Redesigning a minibinder against a hemerythrin domain

Our target is a hemerythrin domain-containing protein from the Telluria group: MTTLHEYLADEHRACDAHYLQAEAHIADRDWEAACDAFGRFACALEQHLRGEEALLFPAMEKVLGSGAGPTAVMRMEHQHIRVLVQRMADAIDAHDANACFDHADSLRILMHQHNLKEENVLYPTALHLLGASAQPLLEQLRRQWEQPVGEAA

We start from this 90-residue minibinder: MTAEELAEALEELFMGLEEEEAFKAQILIFSFLEEVGKKPNFTLEDALETLEKGREKYRDFWIEEKGASEEEIDEGIEEAKEFLEELFNQ

The site is a mostly helical surface, taking in the target's V63 to M74 on one side and Q113 to L129 on the other. The binder meets it with three helices and the loop between the first two. Every structure and outcome here is computed rather than measured, with binding judged by how a model scores the interface. Each candidate is compared with the baseline, the best design so far. Changes always refer to binder residues.

We begin with A22E, in helix 2, and it ranks worse. Alanine rests against the target's N120, while glutamate adds a hydrogen bond to it and reaches L116. But the binder's L17 loses L116, and its F61 and E65 lose the target's L127. The longer side chain may gain its bond at the expense of packing elsewhere.

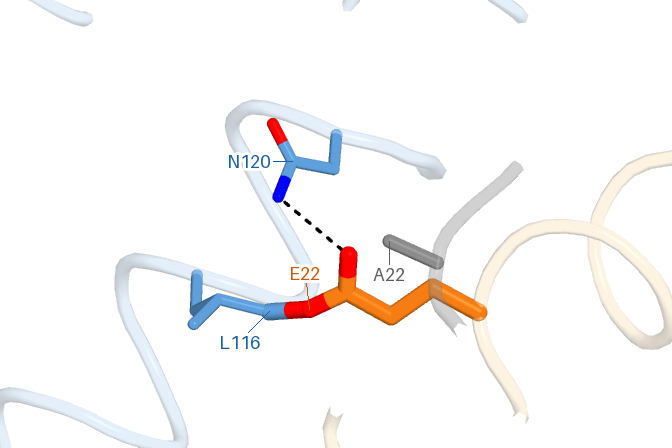
A22E beside the target's L116 and N120, with the old side chain in gray, the new one in orange and target residues in blue. Only one of the repeated predictions is pictured each time, with dashes for its possible hydrogen bonds; the text follows the consensus of the predictions, so the two can differ.

M15K, E19M and E34R together bring a large predicted loss, and the model cannot place the binder reliably. In the baseline, M15 lies against the target's V73 and hydrogen-bonds to K117 through the backbone, E19 touches L116, and E34 has no lasting contact. A lysine near K117 might be repelled, though we cannot separate the three changes.

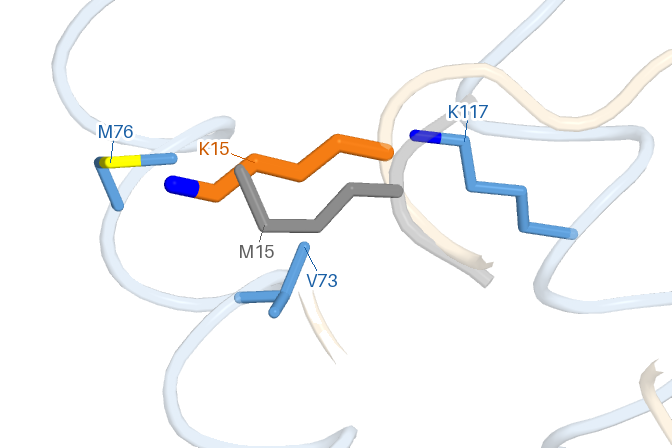
M15K with the target's V73, M76 and K117.

A25V, in helix 2, ranks better and becomes the baseline. Both alanine and valine only graze the target's V121, so the contacts don't explain the gain. Perhaps the larger nonpolar group fills a little space beside that hydrophobic residue.

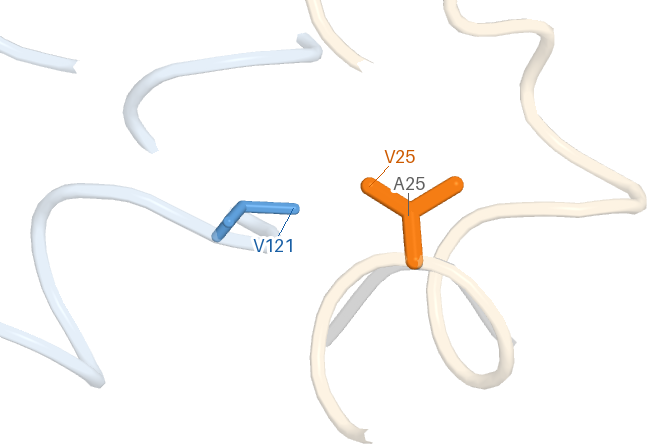
A25V next to the target's V121.

Next come V36L and E65H, a predicted gain, and we keep both. Position 36 stays clear of the target. In helix 3, glutamate 65 only brushes the target's L127, whereas histidine settles against it. A ring plausibly suits leucine better than a carboxylate does, though V36L may contribute from within the binder.

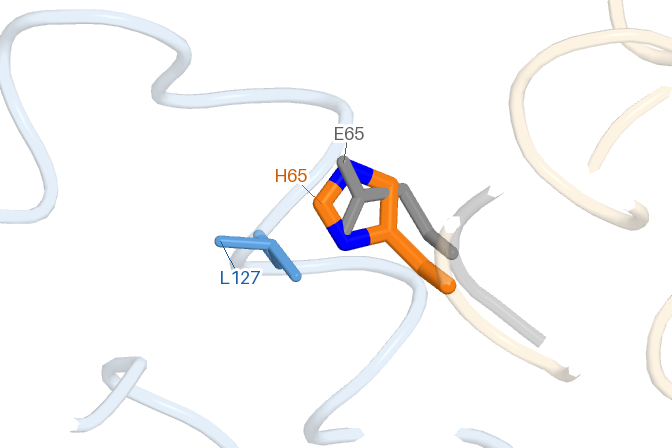
E65H beside the target's L127.

L33H, in helix 2, is far inferior by the score. Leucine sits against the target's L64. Histidine keeps that contact and adds L129, but the binder's I29 loses V121. With these neighbors, the polar ring may fit poorly and disturb the helix's seating.

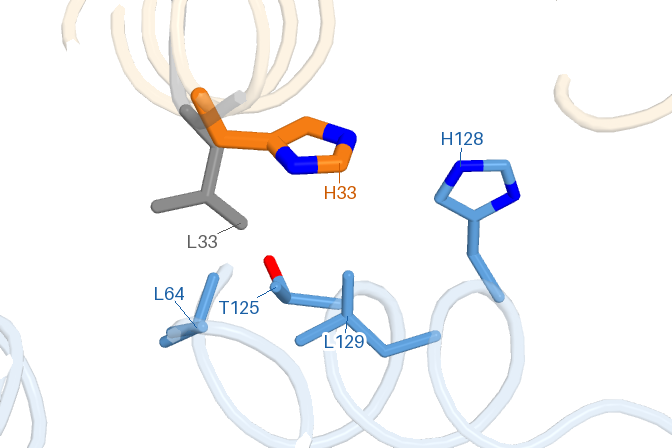
L33H among the target's L64, T125, H128 and L129.

In the loop, E18L with E19W ranks far worse, leaving no trustworthy bound structure. E18 had skimmed the target's L116, and E19 had rested on it. Hydrophobic replacements look reasonable beside a leucine, but they add bulk and remove charges that may help this loop stay solvated.

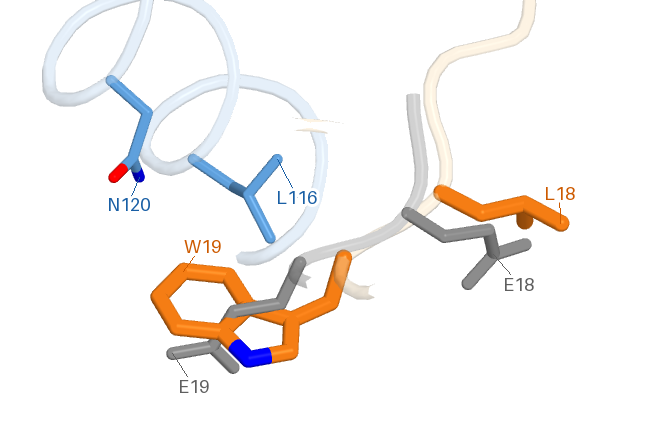
E18L and E19W near the target's L116 and N120.

Pairing L17V with L33H gives a large predicted loss, and the binder's placement becomes uncertain. The original leucines touch the target's L116 and K117 from position 17, and L64 from position 33. L33H alone still had a defined position, so shortening residue 17 seems to remove further support.

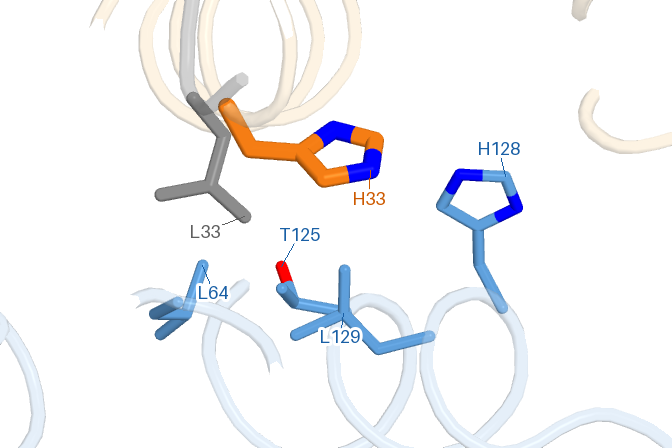
L33H with the target's L64, T125, H128 and L129 around it.

The candidate with L17V, Q26L and Y58D is inferior by the score. Valine 17 holds the target's K117 but loses L116. Leucine 26 trades glutamine's hydrogen bond to the N120 backbone for contact with V121 and P124. Aspartate 58 hardly reaches H128, where tyrosine had rested, and the binder's I29 loses V121. The new packing apparently cannot repay these losses.

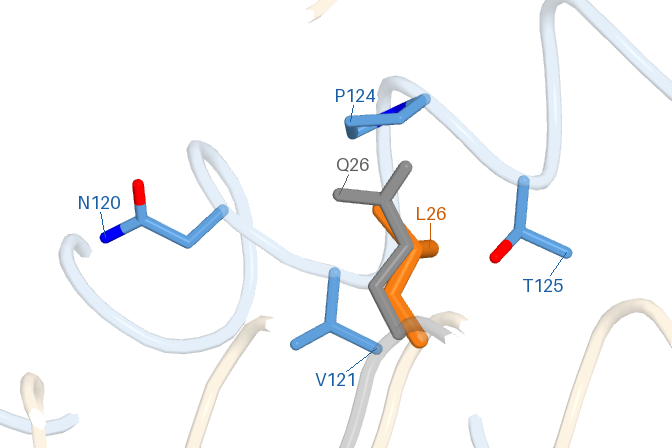
Q26L near the target's N120, V121, P124 and T125.

In helix 1, E11Y, F14W and M15L rank far worse, with no dependable model of the complex. The baseline's E11 and M15 touch the target's V73, while F14 nestles among P70, V73, M74, K117 and V121. Tryptophan may be too large for that hollow, although either accompanying change could matter.

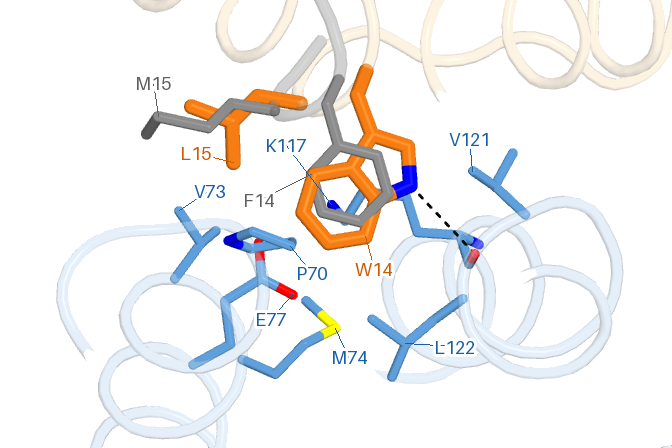
F14W and M15L facing the target's P70, V73, M74, E77, K117, V121 and L122.

With E19P, F30V and H65E we get a predicted loss. Proline 19 still touches the target's L116, and the restored glutamate 65 touches L127. But where F30 spans P124, T125 and H128, valine only just reaches H128. The binder's Q26 also loses its bond to N120, and E11 shifts from V73 to G69. Valine may simply be too short.

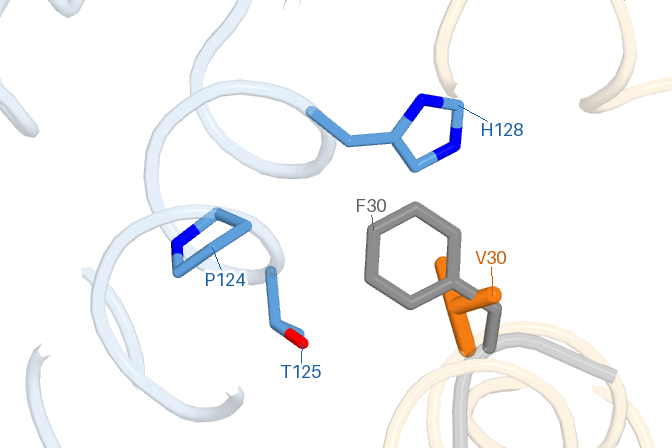
F30V opposite the target's P124, T125 and H128.

F14M, A22E and Q26W prove far inferior by the score, and the binding arrangement is unresolved. They replace the ring in the hollow by the target's V73, the small residue against N120, and the amide bonded to N120's backbone. A22E already lost alone, and the other changes plausibly compound it.

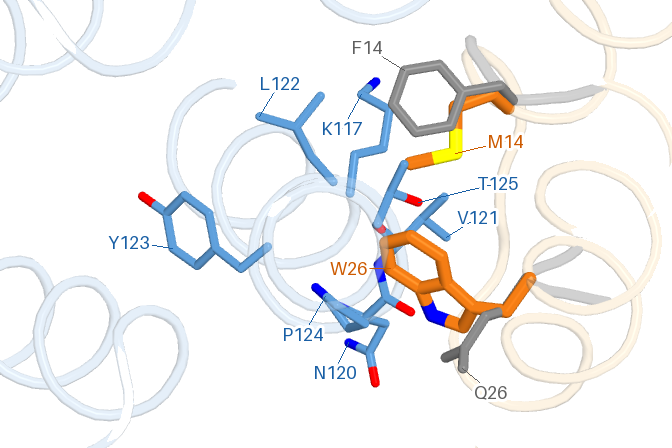
F14M and Q26W, overlaid on the baseline's pose, with the target's K117 and N120 through T125.

Combining E11S, F14V and I29L also ranks far worse, with no credible placement. Before the changes, E11 touches the target's V73, I29 touches V121, and F14 bridges the two. Valine probably leaves much of phenylalanine's space empty, but its share of the loss is unknown.

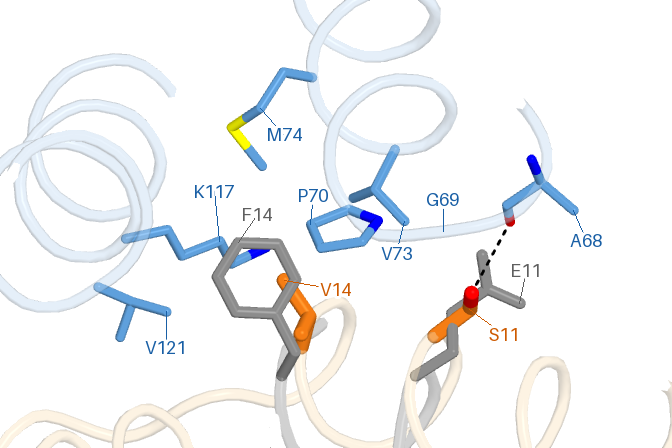
F14V and E11S by the target's A68, G69, P70, V73, M74, K117 and V121.

L17V with G37K yields a large predicted loss. Glycine 37 had no regular partner, while lysine hydrogen-bonds to the backbone of the target's V63. The binder's Y58 also gains a bond to H128. Yet valine 17 again loses L116, suggesting that the extra bonds cannot replace leucine's reach.

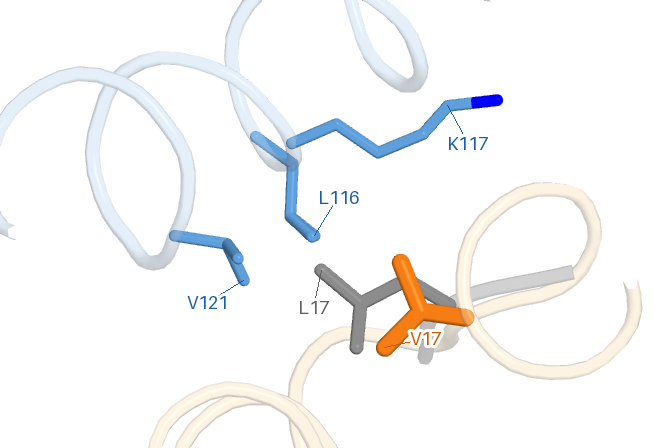
L17V beside the target's L116, K117 and V121.

E11G, M15G and Q26L rank far worse. Both glycines largely give up the target's V73, although position 15 keeps its backbone bond to K117. Leucine 26 again swaps the N120 bond for contact with V121. Glycine's flexibility may also loosen helix 1.

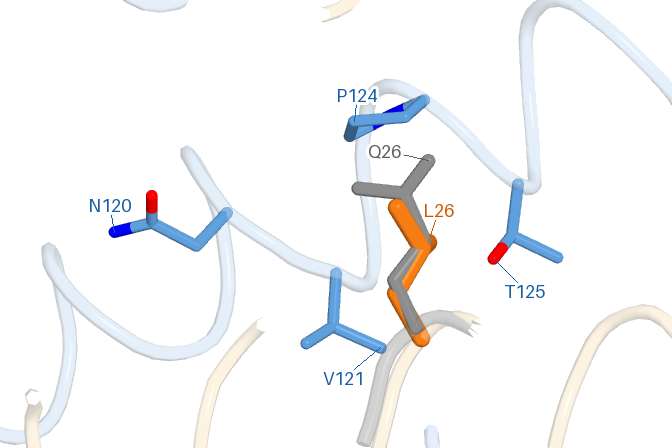
Q26L with the target's N120, V121, P124 and T125.

Now F30I, L33H and G37K, all in helix 2, are superior by the score and form the new baseline. Isoleucine 30 keeps the target's T125 and H128 but releases P124. Position 33 moves from L64 to L129, and lysine 37 bonds to the V63 backbone. Meanwhile, the binder's L17 gains V121 as I29 loses it. L33H and G37K both appeared in losing candidates, so context matters: a smaller residue 30 may let histidine settle differently, with L17 still intact.

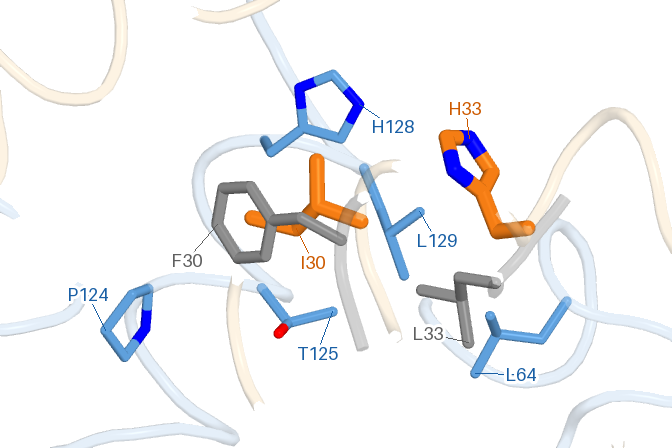
L33H and F30I among the target's L64, P124, T125, H128 and L129.

M15A and K66M deliver a predicted gain, and both are carried forward. Alanine preserves methionine's contact with the target's V73 and the backbone bond to K117, so a long side chain seems unnecessary. In helix 3, lysine 66 had no consistent contact, while methionine lies against P124, a sensible nonpolar match. Either change could supply the gain.

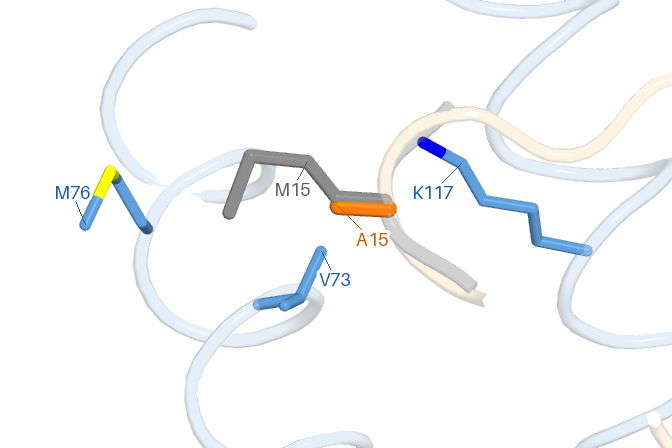
M15A near the target's V73, M76 and K117.

That candidate is our best overall. It carries M15A, A25V, F30I, L33H, V36L, G37K, E65H and K66M, and ranks far better than the start, with a confidently predicted interface.

Its sequence is: MTAEELAEALEELFAGLEEEEAFKVQILIISFHEELKKKPNFTLEDALETLEKGREKYRDFWIEHMGASEEEIDEGIEEAKEFLEELFNQ

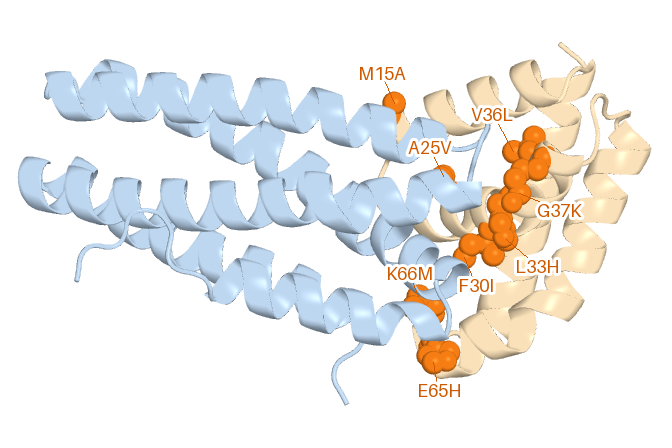
The final complex, with the target in pale blue, the binder in pale orange and the changed side chains as orange spheres.

So what does this target want? The predictions favor F14 in the hydrophobic hollow around the target's V73 and V121, L17 long enough to reach L116, and Q26 donating a hydrogen bond to the N120 backbone. Every candidate that replaced one of these lost, though always with other changes present. The model also prefers small alanine at 22 and valine at 25, and accepts alanine at 15.

Farther along, it favors I30, H33 and K37 as a set, meeting the target's T125, L129 and V63 backbone. In helix 3, it keeps aromatic Y58 and F61 against H128, and does well with H65 on L127 and nonpolar M66 on P124.

The predictions argue against paired glycines in helix 1, bulky hydrophobic replacements for both loop glutamates, and histidine at 33 without its partners. Above all, they warn against accepting a new hydrogen bond when it costs packing elsewhere.